# Editing a minibinder against a bacterial DUF1254 protein

The target is a bacterial DUF1254 domain-containing protein.

Target sequence: MAASASPASAQLASFASRGEPDLATVRAATDRFRDVNVALAEGYVREPMNLCDTAEMMGRPAELGVMGIHYFRPDLLGITGPPNPRVNGTGTHTDFTRPSILIYEPQADGSLQLVAVENLVFIAAWEAAGNTAPPTFMGKSYDLMADDPATAVDEAHMFEPHYDLHVWLYRENPNGLFAQFNPNATCAHHTQPAAHSH

Starting binder: DKEEELMKIYYESFKPMLKELLEKHGKPELIKEVDWDDPEALLAFAEELAESEEIKHKAFFMEIYRVIKHYVENRLR

A model of the two together, with the target as the first chain:
């Protein structure tokens, strides 16, 4: 691949340079969401099952840690229901200064601590918009999330196939700034809704 | 509120997931034994399946079951 000169490569680099926020800008734009009530007032809603996602729940090694509790902006995701059996969406939103998802860690006193921000696009919508590659942020491609039909694990957390990216702006992550799971976060204090015994 | 709207979307998406699970990984003949338009009947059916040993992919079924249970128990109360 040419390291320079292609008009498409130069155009993408120019767009990213002019329109992509840096981490300081994302942090300044999202710092108020440390208070979950601010997030609720601005249209974020808790993921309805109130899951605190762990690597182990998603069939990954437990030492990778947890993902946390999700608060969604349904309008930015463009959430839809049927006809497909999974939750889907039409949004192609990738602006991390208005993340479509906020990630919280439950605390021992029952409060929530903001640990990460996330964007998510559904693959069908992303491809329908003319895209042929995952979105990127700071050179990192979003992660592909889809269920493996050979497993009994819901790798895509009830969603149709999608691309997502976590940015651990509010909790140091030994796995990396963009890793899916953080061993420095925990779901140990989470109280889940009542469920049928397993 | 907006959480309730999202929960309804989850429920309406997860009903056909249960049908698909039965068709591909369970006992497809059971699909005809429940009124899919009656939420209370669907919950009772899902509870019976939760006690059954006939469902492959038990963990995935339990996620579907939790969605159904949560929606049915909270939509009227």
């Amino acid at each position: 691949m040419a390291a320079s000169a292609s008009p498409a490569s130069a155009q993408l680099a120019s767009f990213a340079s002019r329109g992509e926020p840096d981490l300081a800008t994302v942090r300044a734009a999202t710092d108020r969401f440390r208070d979950v009530n601010v997030a609720l007032a601005e249209g974020y809603v808790r993921e309805p099952m109130n899951l605190c996602d762990t690597a182990e729940m998603m069939g990954r090694p437990a030492e990778l840690g947890v993902m946390g509790i999700h608060y969604f902006r349904p309008d930015l995701l463009g959430i839809t229901g049927p006809p497909n059996p999974r939750v889907n969406g039409t949004g192609t939103h990738t602006d991390f200064t208005r993340p479509s998802i906020l990630i919280y860690e439950p605390q021992a006193d029952g409060s929530l601590q903001l640990v990460a921000v996330e964007n998510l696009v559904f693959i069908a919508a992303w491809e329908a918009a003319g895209n042929t590659a995952p979105p990127t942020f700071m050179g990192k491609s979003y992660d592909l999330m889809a269920d493996d039909p050979a497993t009994a694990v819901d790798e895509a957390h009830m969603f149709e196939p999608h691309y997502d990216l976590h940015v651990w702006l509010y909790r140091e992550n030994p796995n990396g700034l963009f890793a899916q799971f953080n061993p420095n976060a925990t779901c140990a204090h989470h109280t889940q809704p009542a469920a049928h015994s397993h | 509120d907006k959480e309730e709207e999202l929960m309804k979307i989850y429920y309406e998406s997860f009903k056909p997931m249960l049908k698909e699970l039965l068709e591909k990984h369970g006992k497809p003949e059971l699909i005809k034994e429940v009124d899919w338009d009656d939420p209370e009947a669907l919950l009772a059916f899902a509870e019976e399946l939760a006690e059954s040993e006939e469902i492959k992919h038990k963990a995935f079924f339990m996620e579907i079951y939790r969605v159904i249970k949560h929606y049915v128990e909270n939509r009227l109360r």

All structures and binding effects described here are computed predictions, not measurements.

## Helix 1 and the target's proline-rich loops

The first variant combines Glu3→Arg, Leu6→Arg, Phe14→Val and Tyr65→Thr. Glu3 forms a salt bridge with target Arg46, Leu6 sits against target Pro48, Phe72 and Ile79, and Phe14 meets target Met158; Tyr65, on helix 4, has no steady partner. The variant is predicted to bind less strongly than the start, which remains the working design. No reliable pose emerges, but arginines plausibly repel target Arg46 and suit the hydrophobic patch poorly.

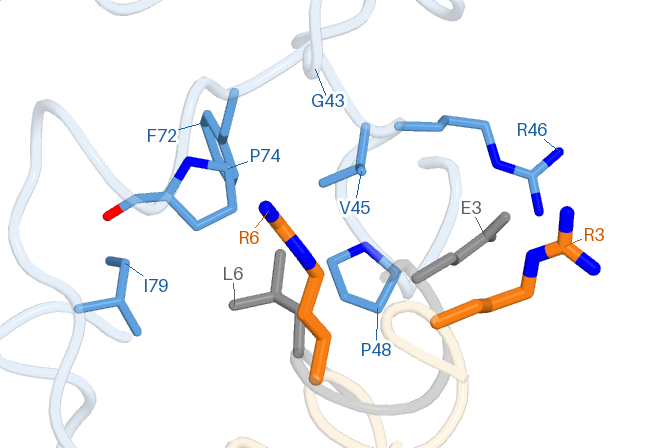
Leu6→Arg and Glu3→Arg near target Arg46, Pro48 and Phe72, with old side chains gray, new ones orange and target residues blue. The close-ups each come from a single predicted structure, whose polar contacts are dashed; the text follows the consensus of the predictions, so the two can differ.

Glu12→Ser shortens a side chain that rests on target Pro82. If it is applied, predicted binding goes down. The binder's placement becomes uncertain; serine may be too short to cover the proline ring.

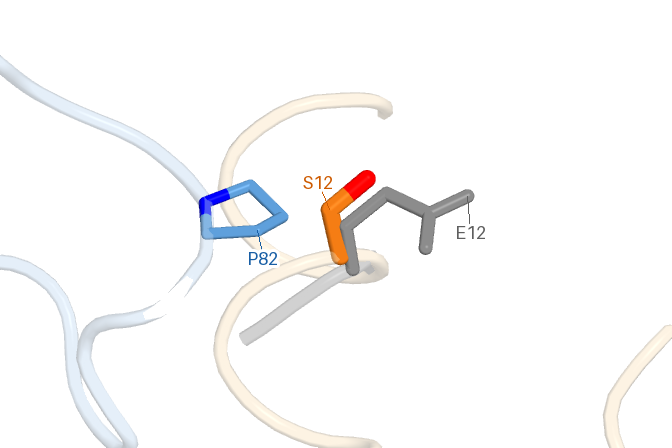
Glu12→Ser beside target Pro82.

Next come Ser13→Arg, Phe14→Ala, Met17→Val and Pro28→Asp. Ser13 touches target Arg86, Phe14 target Met158, and Met17 target Pro85 and Arg86, while Pro28 in helix 2 makes no lasting contact. Together the edits reduce modelled binding. Arginine facing arginine is one suspect, though there is no dependable pose to check.

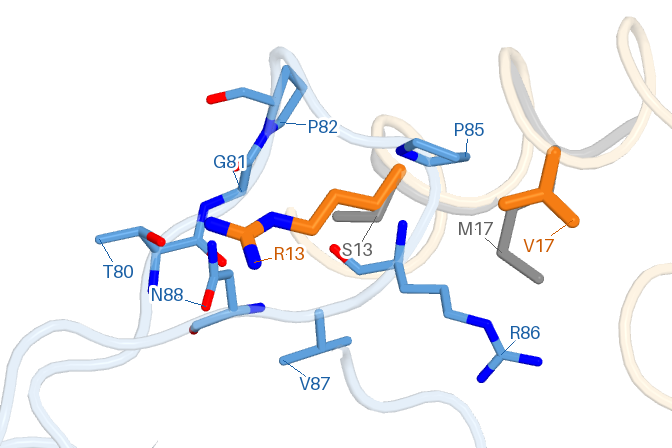
Ser13→Arg and Met17→Val by target Pro85 and Arg86.

## Helix 4 and its surroundings

Lys69→Tyr alters a helix 4 residue with no consistent target contact. This variant is expected to bind less strongly than the working design. It has no well-defined pose, and the contacts don't explain the loss.

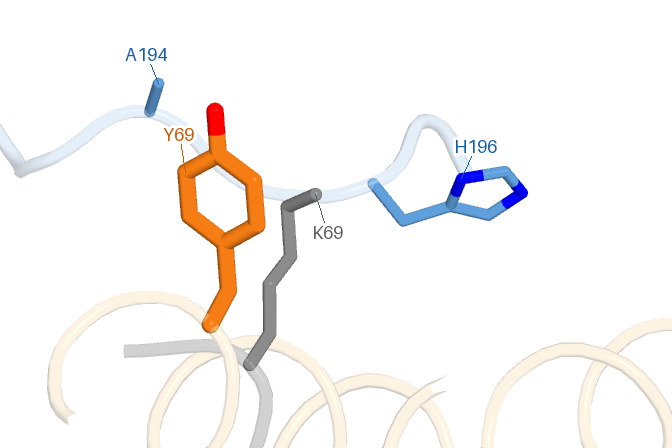
Lys69→Tyr with target Ala194 and His196.

Glu63→Met removes a negative charge lying against another, target Asp154. With this edit, computed binding goes down. Relieving repulsion sounds helpful, but the complex is too uncertain to show why it doesn't pay here.

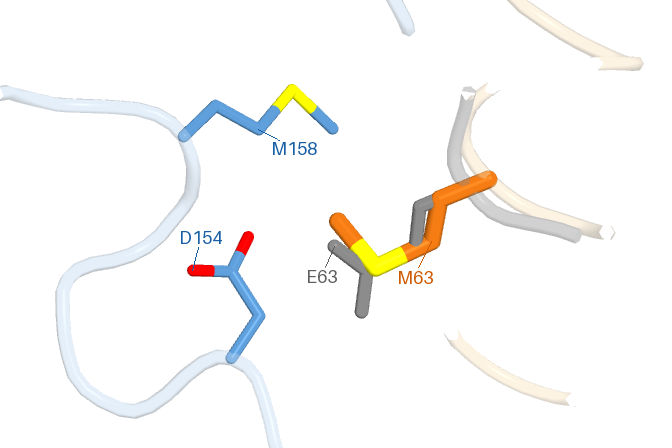
Glu63→Met near target Asp154 and Met158.

Met62→Asn replaces the helix 4 side chain that leans on target His198, at the C-terminus. The edit reduces predicted binding. Its new contacts can't be assigned, though a shorter, polar residue may pack less well and is generally less comfortable in a helix.

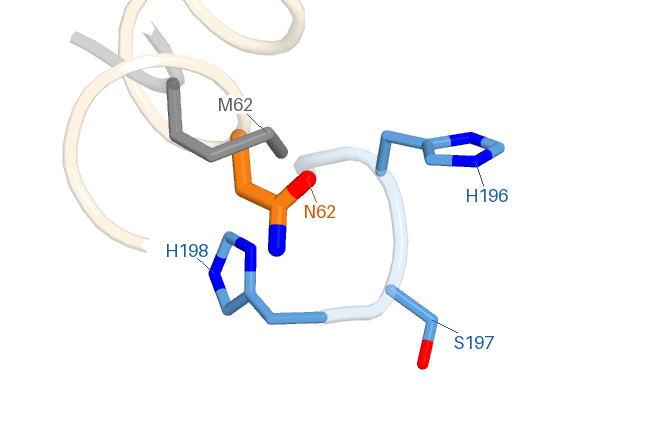
Met62→Asn alongside target His196, Ser197 and His198.

Another variant brings Lys2→Leu, Met17→Thr, Glu63→Tyr and Arg66→Tyr. On the target, Lys2 touches Val45, Met17 touches Pro85 and Arg86, Glu63 meets Asp154, and Arg66 meets Ala195. It is modelled as binding less strongly than the working design, still the starting sequence. Without a trustworthy pose, no single edit can be blamed.

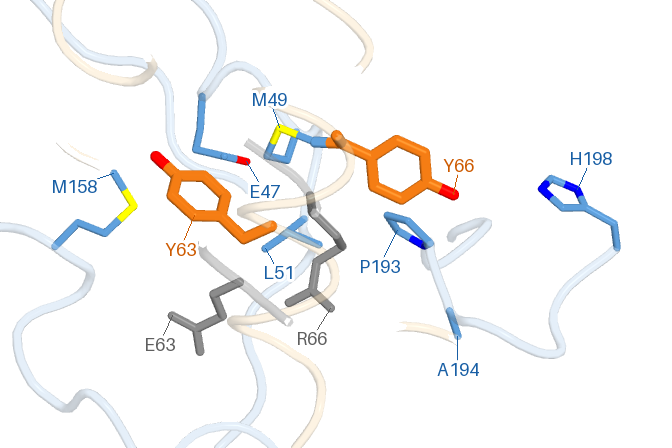
Arg66→Tyr and Glu63→Tyr among target Met49, Met158 and Pro193.

Arg75→Tyr sits near the end of helix 4, where the arginine has no steady partner. If it is applied, predicted binding goes up sharply, and Tyr75 enters the working design. The tyrosine hydrogen-bonds to the backbone of target Pro48. Binder Glu3 also gains contact with that proline, and binder Val67 with target Met158. The new bond likely anchors helix 4 to the loop that helix 1 already holds, outweighing a new like-charge approach of binder Glu63 to target Asp147.

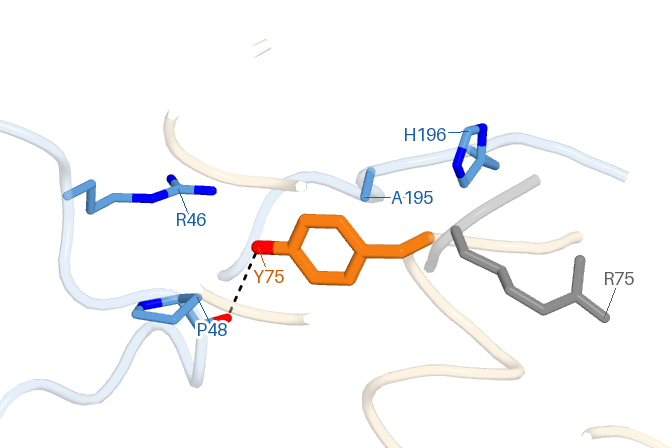
Arg75→Tyr near target Arg46 and Pro48.

Leu6→Phe, Glu63→Gln, Tyr75→Ala and Leu76→Tyr follow as a group. Leu6 lies on target Pro48 and Ile79, and Glu63 now pairs with target Arg86 while close to target Asp147 and Asp154. Tyr75 makes its backbone bond, and Leu76 has no regular contact. These edits greatly reduce computed binding and leave no credible pose. Losing Tyr75 is a likely contributor, given its effect alone.

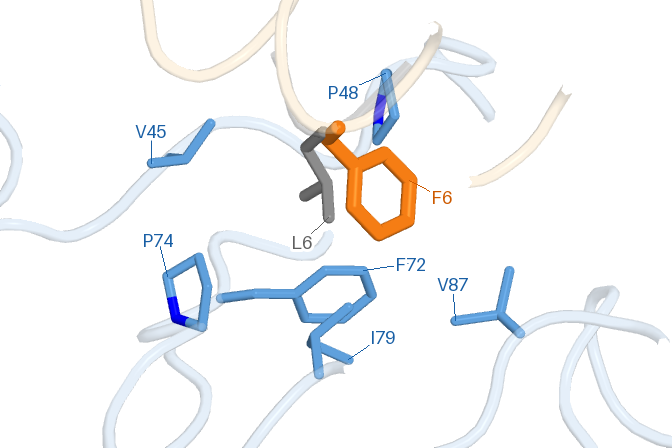
Leu6→Phe amid target Pro48, Phe72 and Ile79.

Asn74→Tyr enlarges a residue that only grazes target Ala195. The variant is predicted to bind more strongly than the working design and takes its place. Tyr74 hydrogen-bonds to target Arg46 and lies along the target's tail from Pro193 to His196, with a main-chain hydrogen bond to that histidine. Binder Tyr75 also settles against target Pro48. The larger side chain probably helps by spanning loop and tail.

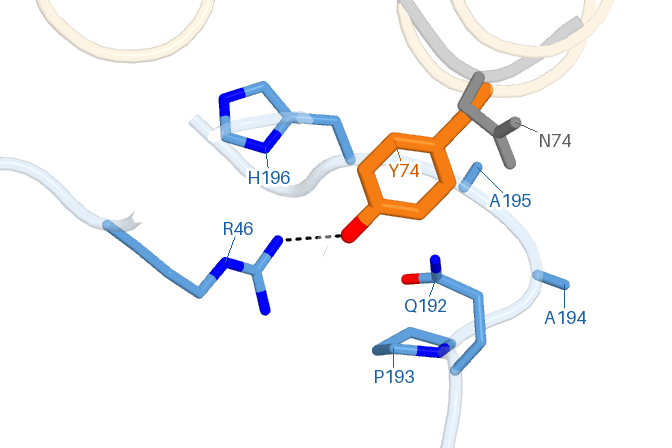
Asn74→Tyr with target Arg46 and the stretch from Gln192 to His196.

## The loop before helix 4, and helix 1

Now take Asp1→Asn, Leu6→Glu, Met7→His and Phe60→Leu. Asp1 hydrogen-bonds to target His196 and His198, Leu6 and Met7 cover target Pro48, Met7 also meets target Met49, and Phe60 just brushes target Arg86. If all four are applied, expected binding goes down steeply. The binder can't be placed reliably, but polar residues at 6 and 7 would plausibly spoil the hydrophobic packing.

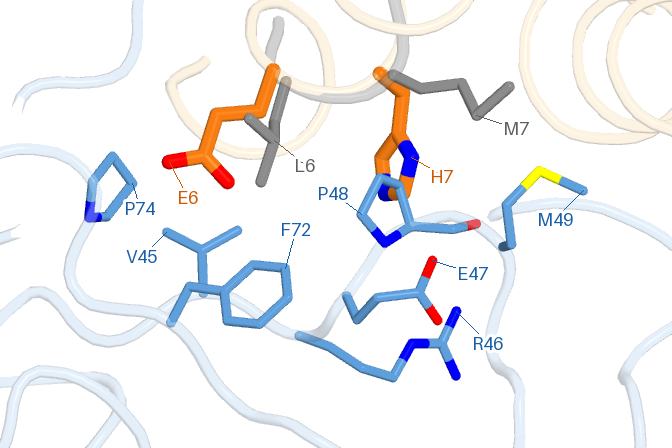
Leu6→Glu and Met7→His by target Pro48, Met49 and Phe72.

Ala59→Met lengthens a loop residue that touches target Ala152. It does not appreciably alter predicted binding and isn't kept. Met59 reaches target Pro149 and binder Phe60 meets target Asp147, but binder Tyr74 loses packing with target Ala194 and His196. The gains and losses may simply cancel.

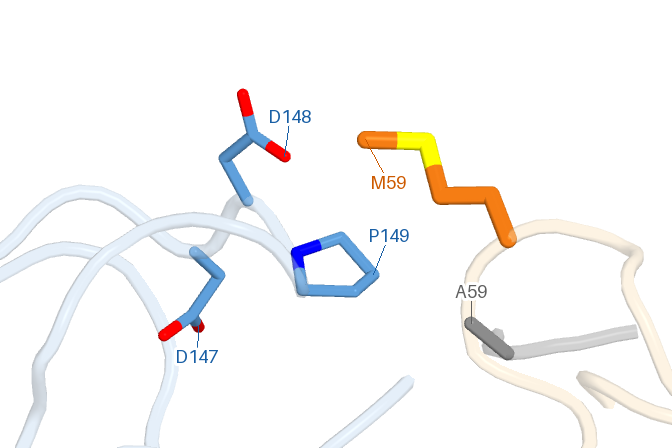
Ala59→Met beside target Asp147, Asp148 and Pro149.

The next set is Phe14→Ala, Ala59→Lys, Phe60→Gly and Tyr74→Asn. Phe14 rests on target Arg86 and Met158, Ala59 touches target Ala152, Phe60 skims target Arg86, and Tyr74 holds target Arg46 and the tail. The variant is computed to bind more strongly than the working design, so all four edits carry forward, including the return to Asn74.

Lys59 forms a salt bridge with target Asp147 and hydrogen-bonds to the backbones of target Asp148, Thr151 and Val153, as well as the threonine's side chain. It also packs against target Pro149, Thr151 and Ala152. Ala14 keeps only a faint contact, Gly60 and Asn74 have no steady ones, and binder Glu63 loses both its salt bridge and its closeness to target Asp147. Meanwhile, binder Pro16 and Glu20 gain contact with target Pro85, and binder Met17 with target Met158. A positive amine in an acidic, carbonyl-lined loop is the likeliest explanation, perhaps helped by glycine's flexibility, but no variant isolates it.

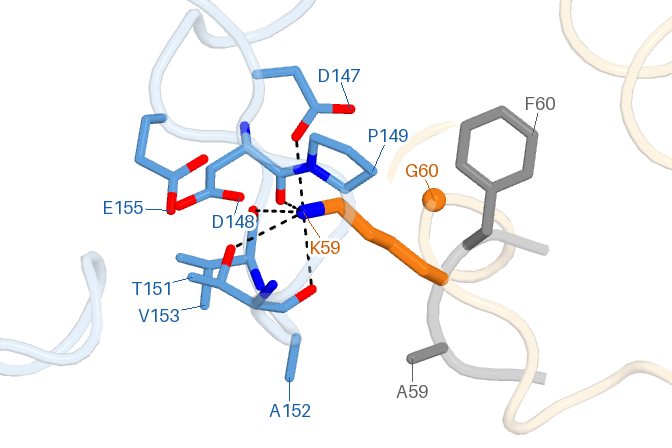
Ala59→Lys and Phe60→Gly at the target loop containing Asp147, Thr151 and Val153.

## Around target Pro48 and Pro85

Glu3→Tyr replaces a residue that forms a salt bridge with target Arg46 and also touches target Val45 and Pro48. With this edit, modelled binding goes down. Tyr3 hydrogen-bonds to target Arg46 and the Pro48 backbone, but the charge pair is gone. Binder His70 loses its own bond to that backbone, binder Met7 leaves target Met49, and binder Glu12 leaves target Pro82. The new contacts apparently don't repay those losses.

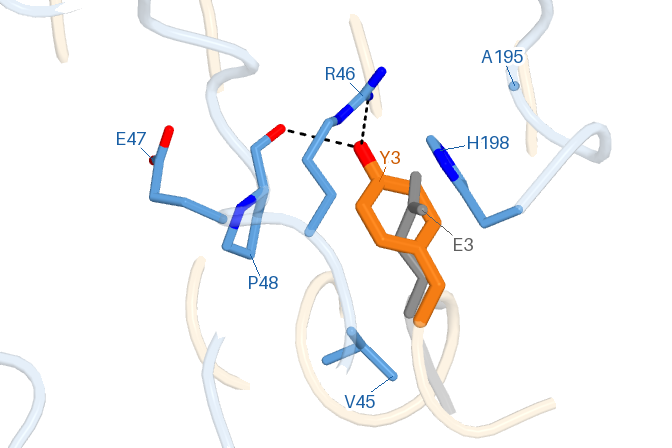
Glu3→Tyr next to target Val45, Arg46 and Pro48.

Leu6→Phe, Ile9→Trp, Pro16→Ile and Met17→Val all lie on helix 1. Leu6 touches target Pro48 and Phe72, Ile9 target Ile79 and Gly81, Pro16 target Pro85, and Met17 target Pro85, Arg86 and Met158. In this binder, the combination greatly reduces predicted binding. Ile16 and Val17 keep the same partners, but Phe6 now touches target Pro48 and Pro83, and Trp9 target Pro82 and Pro83. The pose shifts, costing binder Lys2 and Glu3 their packing on target Val45. The bulky rings may be levering the helix out of place.

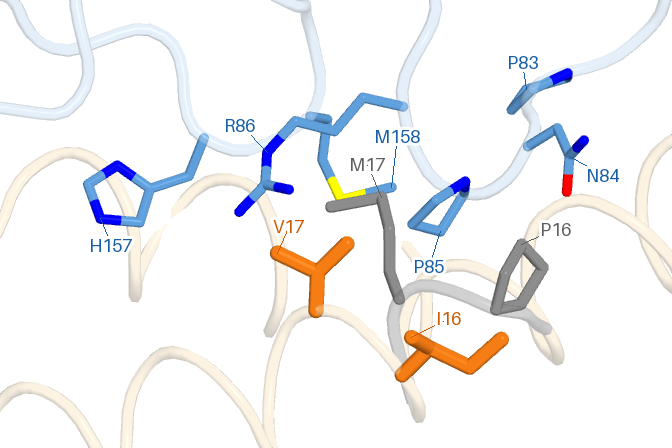
Met17→Val and Pro16→Ile near target Pro85, Arg86 and Met158.

His70→Gln changes a helix 4 residue that hydrogen-bonds to the backbone of target Pro48 and rests on target Met49. The variant is predicted to bind about as strongly as the working design, so His70 stays. Gln70 reproduces both contacts, suggesting that a donor of similar reach is enough.

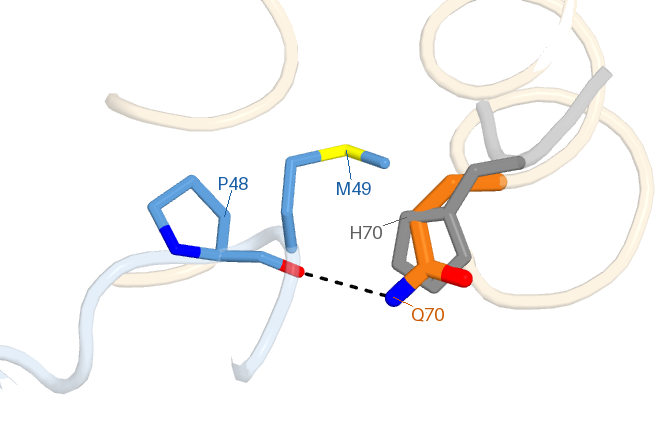
His70→Gln beside target Pro48 and Met49.

## What the target wants from a binder

The best design carries Phe14→Ala, Ala59→Lys, Phe60→Gly and Arg75→Tyr. It is predicted to bind far better than the start, with a confidently modelled interface.

Final binder: DKEEELMKIYYESAKPMLKELLEKHGKPELIKEVDWDDPEALLAFAEELAESEEIKHKKGFMEIYRVIKHYVENYLR

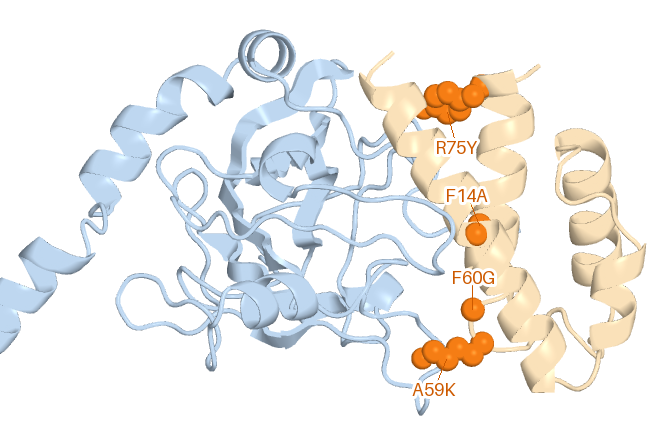
The whole final complex, with the target pale blue, the binder pale orange and side chains that differ from the start as orange spheres.

The predictions favor holding the target's Arg46 to Met49 loop with two helices. On helix 1, that means an acidic residue at 3 facing target Arg46, and nonpolar packing from binder Leu6, Met7 and Tyr10 around target Pro48 and Met49. Binder Ile9 and Met17 extend the contact along the target's Ile79 to Arg86 stretch. On helix 4, Val67 covers target Met49 and Met158, and position 70 takes either histidine or glutamine as a donor to the target backbone.

Tyrosine at 75 gives the largest predicted gain of any lone edit, although it isn't among the final model's steady contacts. Tyrosine at 74 helps in one background, but the best design does without it. For the target's Asp147 loop, the predictions favor lysine at 59, tested only alongside Ala14, Gly60 and Asn74.

They disfavor trading Glu3 for tyrosine, shortening Glu12 to serine, and the lone edits tried at 62, 63 and 69. Charged residues at 6, histidine at 7 and large aromatics at 6 and 9 also look best avoided, though that evidence comes only from combined edits.